# Mutating a minibinder against a SiaC family protein

The target was a SiaC family regulatory phosphoprotein domain-containing protein from Cytophagales.

Target sequence: MKDLMIHQTSYTPLIAFNTTHNVFTIAGSSYSEHTVEFYKPVLIWLNKYLTINQKPIIFHFQLSYFNTSSLRMFTEIMQVLERFPKEHKVPVYVNWFTSIDNKEMIQDGEDLKEDFPTLEFQLFLEEETLSAIE

Starting binder: GLLERAAKLLDKVFSEESSPDIKSFFPLLFYQIYFIKNFKSYTPEKQEEIFKKLEEMSKEEFKKLLEEFLKENPEKFEKYLENLEEFVKNQ

In silico complex, binder last:
């Protein structure tokens, strides 16, 4: 199955789902007016891939900013990821990256972790992001 | 104990009788553990560096990695070990 690559814009994130290494990344900002339409092909791709995948999955959420509708889409992604380890006995690891200074995003990550206790969810707190602006 | 289980897992992974699938997926099996221990920041370039390092590591280096992971992340160690054991068993 081919990789899924969607280039970042100022209001939609990079989608980089690498099937060679099974490391899947959502990065950048997510506050599009048409969030459901943006994430629909991502969810379709992910559901299809998980029916044939036999390898561990590493999933990275590296968001700098997102709206409430995007958080709902992340929850749907988490629901998909949670079901497949139980059915296919394949480890799935979810990594949530945020600035140590971003209390709201830290809380969103903690809430997702609590809602999906069967996923191996890890928060990573970054202290410095000056280079990330560029 | 848990360290004895980890040693048995590594013996199986590095065994000459291990399946080709275990050998081909070996770096990915330890990616998350290595990443947690060595994380400073994530960039896409870091992905390839991590896989390259894991491909170079010896059995003894993996044993040390698991021992250090237990010390630093005792709450996660048994679950991660179970994930590894289950994956290897099903190959």
């Amino acid at each position: 199955m081919k990789d899924l690559m969607i280039h970042q814009t100022s209001y939609t994130p990079l989608i980089a789902f690498n099937t060679t290494h099974n490391v899947f990344t959502i990065a950048g900002s997510s506050y599009s007016e048409h969030t459901v339409e943006f994430y629909k092909p991502v969810l379709i791709w992910l559901n299809k891939y998980l029916t044939i995948n036999q390898k561990p999955i590493i999933f990275h959420f590296q968001l700098s900013y997102f709206n409430t509708s995007s958080l709902r889409m992340f929850t749907e992604i988490m629901q998909v990821l949670e079901r497949f380890p139980k059915e296919h006995k394949v480890p799935v690891y979810v990594n949530w990256f945020t600035s140590i200074d971003n209390k709201e995003m830290i809380q969103d990550g903690e809430d997702l972790k609590e809602d999906f206790p069967t996923l191996e969810f890890q928060l990573f707190l970054e202290e410095e992001t000056l280079s990330a602006i560029e | 104990g848990l360290l004895e289980r980890a040693a048995k897992l590594l013996d199986k992974v590095f065994s000459e009788e291990s399946s080709p699938d275990i050998k081909s997926f070996f770096p990915l099996l330890f990616y998350q553990i290595y990443f947690i221990k060595n994380f400073k920041s994530y960039t896409p370039e870091k992905q390839e560096e991590i896989f390259k390092k894991l491909e170079e590591m010896s059995k003894e280096e993996f044993k040390k990695l698991l021992e250090e992971f237990l010390k630093e992340n005792p709450e996660k160690f048994e679950k991660y070990l179970e994930n590894l054991e289950e994956f290897v068993k099903n190959q």

All structures and binding outcomes described here came from computation rather than experiment.

## 1. F35->W and F87->H

The binder mutations F35->W and F87->H left performance in silico essentially unchanged. In helix 2, F35 had packed against the target's H60, F97 and F124, and the larger tryptophan kept H60 and F97 but lost F124. In helix 5, H87 gave up the target's P56 and P91 and only grazed V90. The starting design remained the baseline.

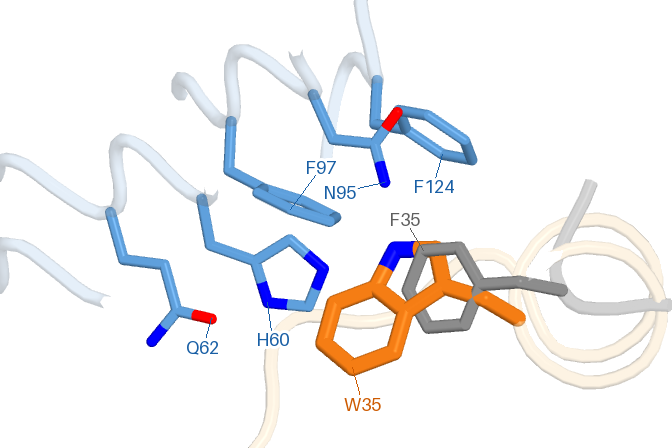
F35->W near target H60, F97 and F124, with the old side chain gray, the new one orange and target residues blue. Dashes in these pictures mark polar contacts in a single prediction; the text goes by what most predictions agree on, which may be fewer bonds.

## 2. Y31->F, Q32->M and F51->K

Combining Y31->F, Q32->M and F51->K gave a mutant that severely underperformed in silico. It could not be placed reliably on the target. In the baseline, Y31 lay against target V23 and I58, Q32 hydrogen-bonded to N95, and F51 covered H21 and V23. Removing polar groups from helix 2 or putting a charge beside V23 could each have been costly.

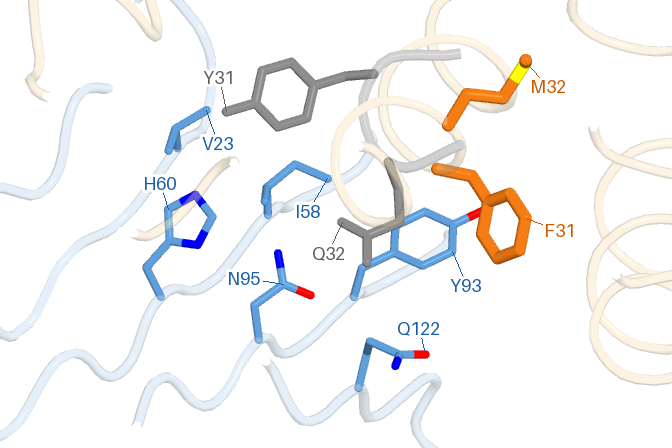
Y31->F and Q32->M near target V23, I58, Y93 and N95, overlaid on the baseline pose.

## 3. Q32->W and F39->V

With Q32->W and F39->V, the binder again underperformed badly in silico. No trustworthy binding mode emerged. F39, in a loop, had only brushed target F124, whereas Q32 had packed on Y93 and bonded to N95. I suspected the bulky indole at 32, although the valine could not be cleared.

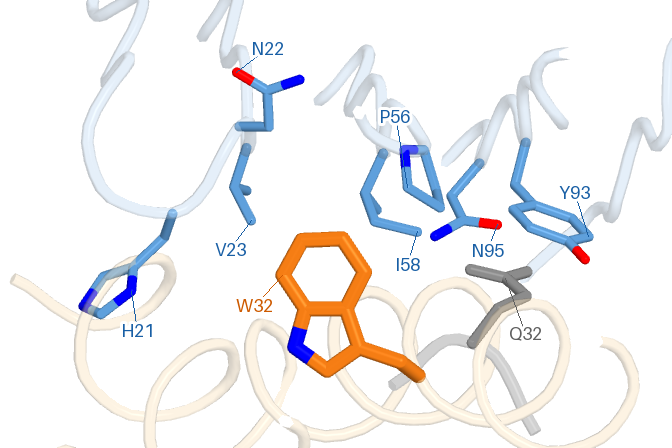
Q32->W near target I58, Y93 and N95, overlaid on the baseline pose.

## 4. Y31->W and Q32->Y

The Y31->W, Q32->Y mutant underperformed by a wide margin in silico. Its position on the target was uncertain. Both mutations enlarged side chains that already lay against the target's strands, at V23, I58 and Y93, so crowding was a plausible cause.

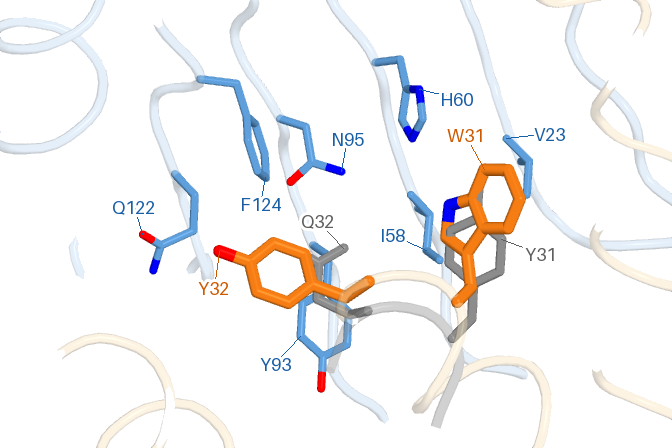
Y31->W and Q32->Y near target V23, I58, Y93 and N95.

## 5. F39->Q, S41->K and N83->H

Together, F39->Q, S41->K and N83->H outperformed the baseline in silico. Q39 packed more fully on target F124 than the phenylalanine had. Where S41 had scarcely reached target E126, the long, positive lysine lay across Q62 and F97 and formed a salt bridge with that glutamate. H83 kept the asparagine's contact with target P91, added Y93 and E120, and hydrogen-bonded to Y93. Any of these could have helped, and the mutant became the baseline.

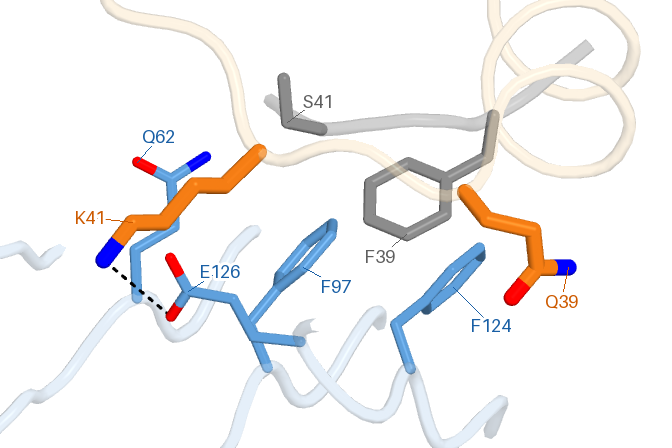
S41->K and F39->Q near target Q62, F97, F124 and E126.

## 6. P44->E and Y80->V

Introducing P44->E and Y80->V made the binder underperform heavily in silico. P44, in helix 3, had rested on target L14, while the glutamate merely skimmed N18. V80 barely reached target Y93, which the tyrosine had packed against. Hydrogen bonds from binder Y42 to Q62 and Q47 to T25 also vanished, suggesting that weaker hydrophobic packing had unsettled the interface.

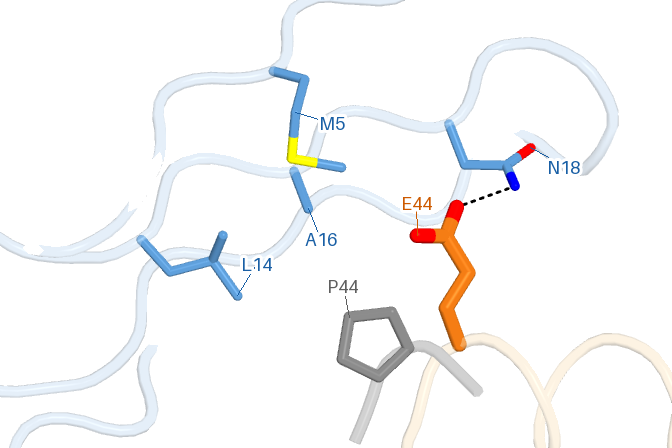
P44->E near target L14, A16 and N18.

## 7. E86->D and F87->L

E86->D with F87->L roughly matched the baseline in silico and was not kept. The shorter aspartate lost a marginal contact with target K89, and L87 packed on P56 instead of V90. This end of helix 5 seemed forgiving.

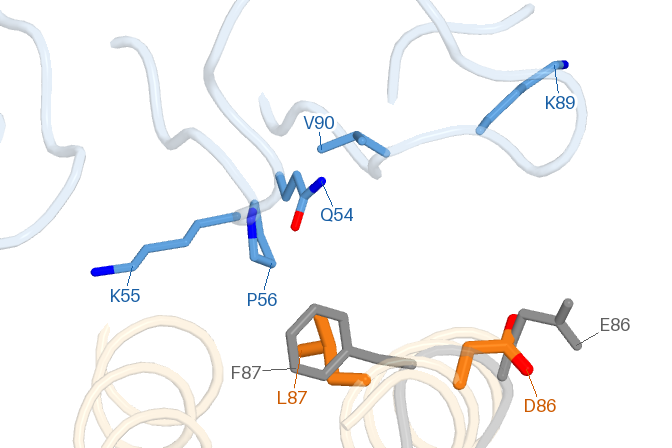
E86->D and F87->L near target P56, K89 and V90.

## 8. L29->R and K76->R

The double mutant L29->R, K76->R greatly underperformed in silico. R29 exchanged a faint contact with target Y93 for packing on P56, bringing a charge to a nonpolar residue. R76 lost the lysine's hydrogen bond to target Q122. Either might have hurt, though the contacts hardly explained so large a drop.

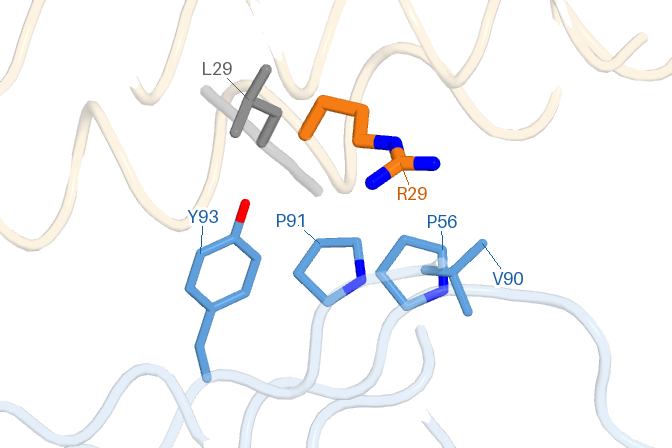
L29->R near target P56, V90, P91 and Y93.

## 9. D21->R, F51->S and F87->L

In silico, the mutant carrying D21->R, F51->S and F87->L underperformed. Binder position 21 made only glancing contacts before and after. S51 kept target H21 but lost V23, and binder L28 came off I57 and I58. Since L87 had been tolerated earlier, the small, polar serine or the charge reversal seemed more likely responsible.

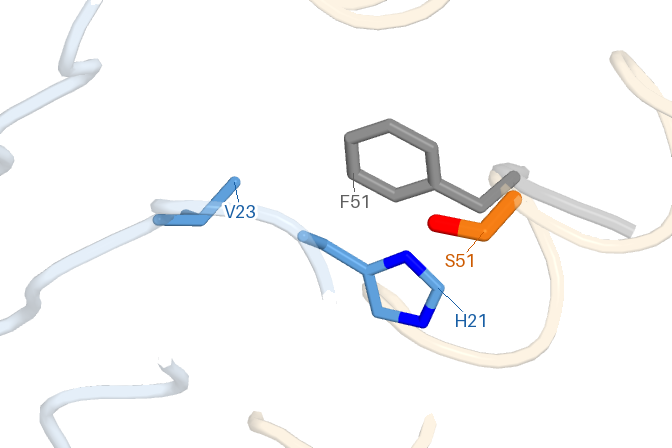
F51->S beside target H21 and V23.

## 10. Q39->M and F87->Q

Q39->M and F87->Q made no appreciable difference in silico, so the baseline stood. Methionine packed on target F124 as glutamine had, suggesting that the amide was dispensable. Q87 only brushed target K89 and V90, another sign that this position did not need a ring.

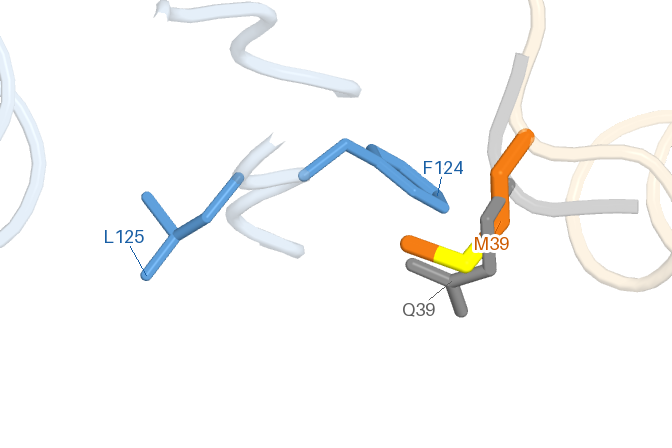
Q39->M near target F124 and L125.

## 11. Q32->M and K41->L

Pairing Q32->M with K41->L produced a binder that underperformed in silico. M32 packed on target I58 and Y93 but lost the hydrogen bond to N95. L41 lost the salt bridge to E126, while the target's tail, I133 and E134, met the binder's loop. Those new contacts apparently did not make up for the polar ones lost.

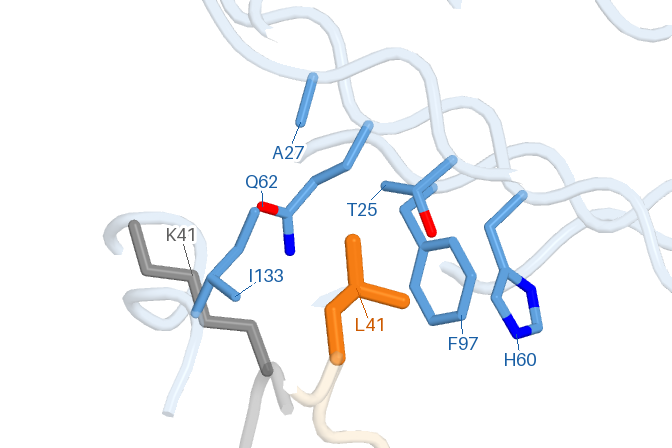
K41->L near target H60, Q62, F97 and I133, with the earlier binder overlaid on the new pose.

## 12. F51->L and F87->L

The F51->L, F87->L mutant performed on a par with the baseline in silico and was set aside. L87 made only light contact with target P56 and V90. Like serine, L51 kept target H21 and lost V23, so that loss alone was tolerable. Hydrophobic bulk at 51 may have mattered more than aromaticity.

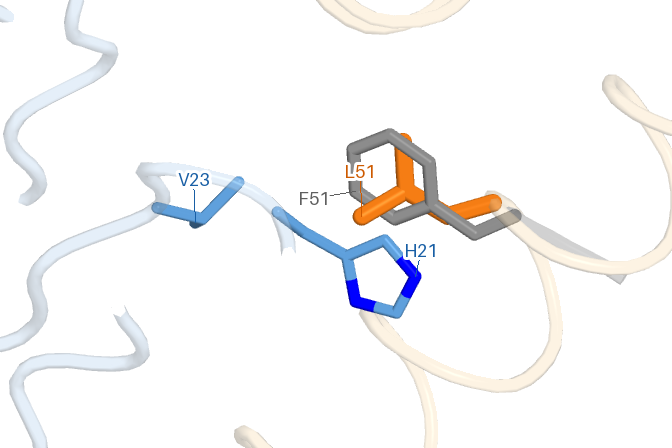
F51->L beside target H21 and V23.

## 13. N73->Y and V88->I

With N73->Y and V88->I, the binder outperformed the baseline in silico and replaced it. Neither position, in a loop and helix 5 respectively, touched the target consistently before or after. Binder L28 shifted from target I57 to N22 and Y93. The contacts offered no clear explanation, and any benefit was probably indirect.

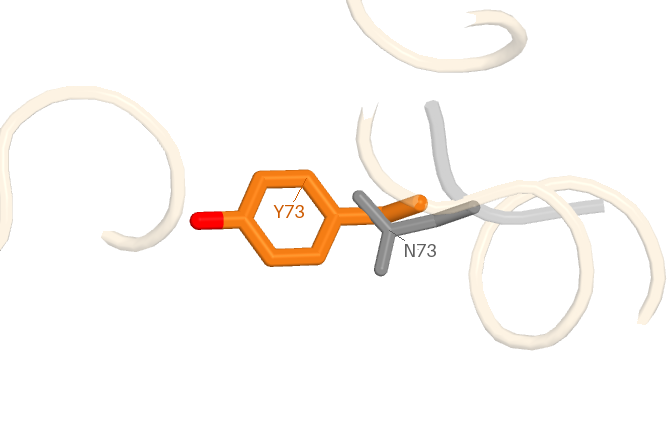
N73->Y, with no target residue close enough to be drawn.

## 14. Y34->M and K79->R

Adding Y34->M and K79->R yielded a mutant that outperformed in silico and became the baseline. Neither residue at 34 engaged the target steadily, and R79 preserved the lysine's packing and salt bridge with target E120. Binder Y31 gained contact with H60, and Q47 with V23. Subtle repacking or the arginine's broader charged group may have contributed.

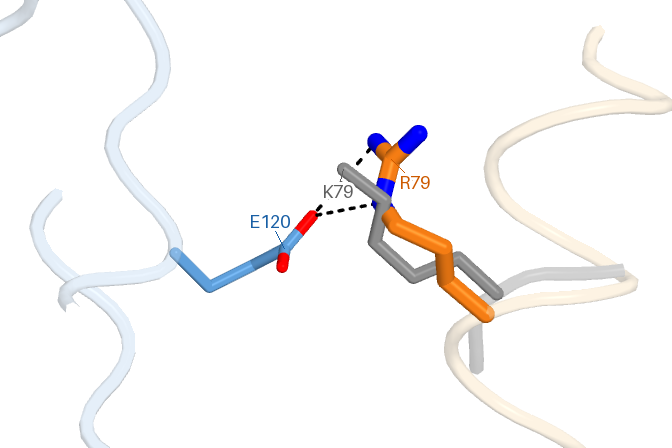
K79->R beside target E120.

## 15. Q32->N and Y42->L

Q32->N combined with Y42->L underperformed in silico. N32 still hydrogen-bonded to target N95 but packed on I58 instead of Y93. L42 retained the backbone hydrogen bond to target Q62, while binder Q47 lost V23. The shorter amide or the missing ring could have loosened the fit.

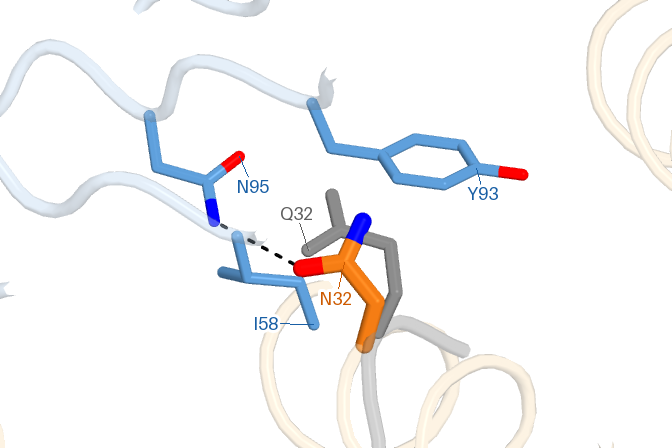
Q32->N near target I58, Y93 and N95.

## 16. Q32->N, K63->L and K76->L

The triple mutant Q32->N, K63->L, K76->L also underperformed in silico. This time N32 kept both target Y93 and N95, and position 63, in helix 4, stayed off the interface. L76 packed on target Q122 but could not donate the lysine's hydrogen bond. That loss, shared with R76, was a plausible contributor.

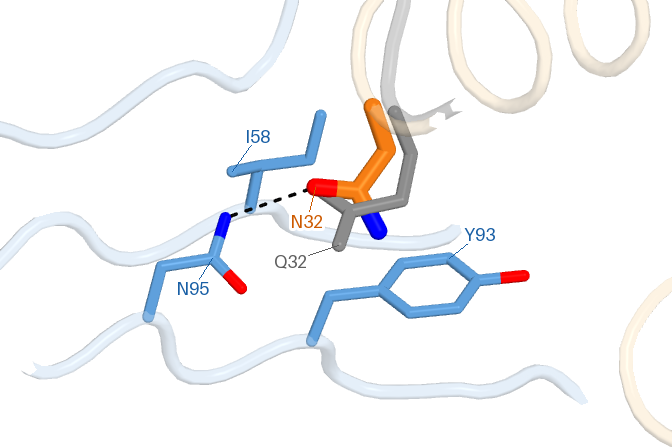
Q32->N with target I58, Y93 and N95.

## 17. D21->M, F35->R and F51->K

D21->M, F35->R and F51->K caused the binder to underperform drastically in silico. No dependable complex was predicted. D21 had hardly touched target K55, but F35 had covered H60, N95, F97 and F124, and F51 had covered H21 and V23. Positive charges probably suited these largely nonpolar patches poorly.

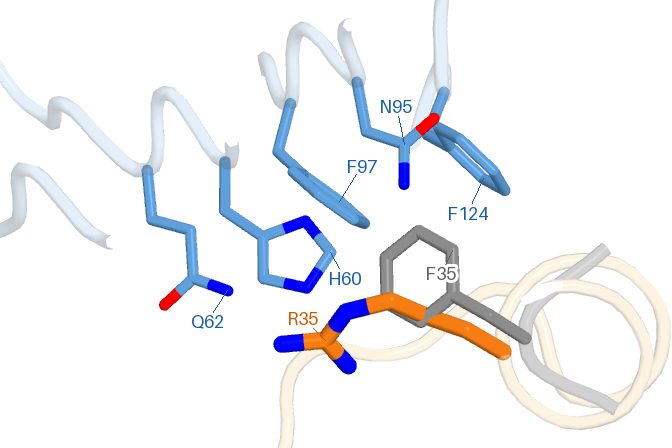
F35->R near target H60, N95, F97 and F124.

## What the target wants

The best design was mutant 14, carrying Y34->M, F39->Q, S41->K, N73->Y, K79->R, N83->H and V88->I. It far outperformed the starting binder in silico, with a confidently predicted interface.

Final binder: GLLERAAKLLDKVFSEESSPDIKSFFPLLFYQIMFIKNQKKYTPEKQEEIFKKLEEMSKEEFKKLLEEFLKEYPEKFERYLEHLEEFIKNQ

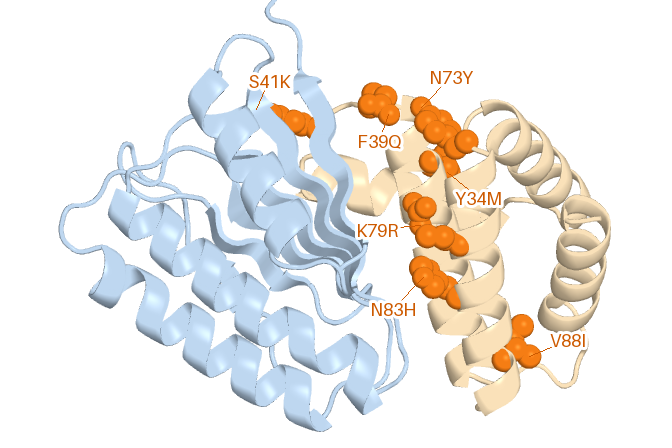
The final complex, with the target pale blue, the binder pale orange and side chains that differ from the start as orange spheres.

Because mutations always came in groups, preferences at single positions were inferences. The predictions favored a hydrophobic core: binder L28 and Y31 over target I58, an aromatic at 35 against H60 and F97, and phenylalanine or leucine at 51 by H21. They also favored keeping P44 on target L14 and Y80 on Y93.

Around that core, they favored polar side chains with the right reach: binder Q32 to target N95, K41 to E126, K76 to Q122, R79 to E120 and H83 to Y93. Binder position 87 tolerated varied side chains, and 39 accepted glutamine or methionine.

Every mutant that replaced Q32 underperformed in silico, even when the hydrogen bond survived. The predictions also argued against extra bulk at 31 and 32, charges at 29, 35, 44 or 51, and small side chains at 51 or 80.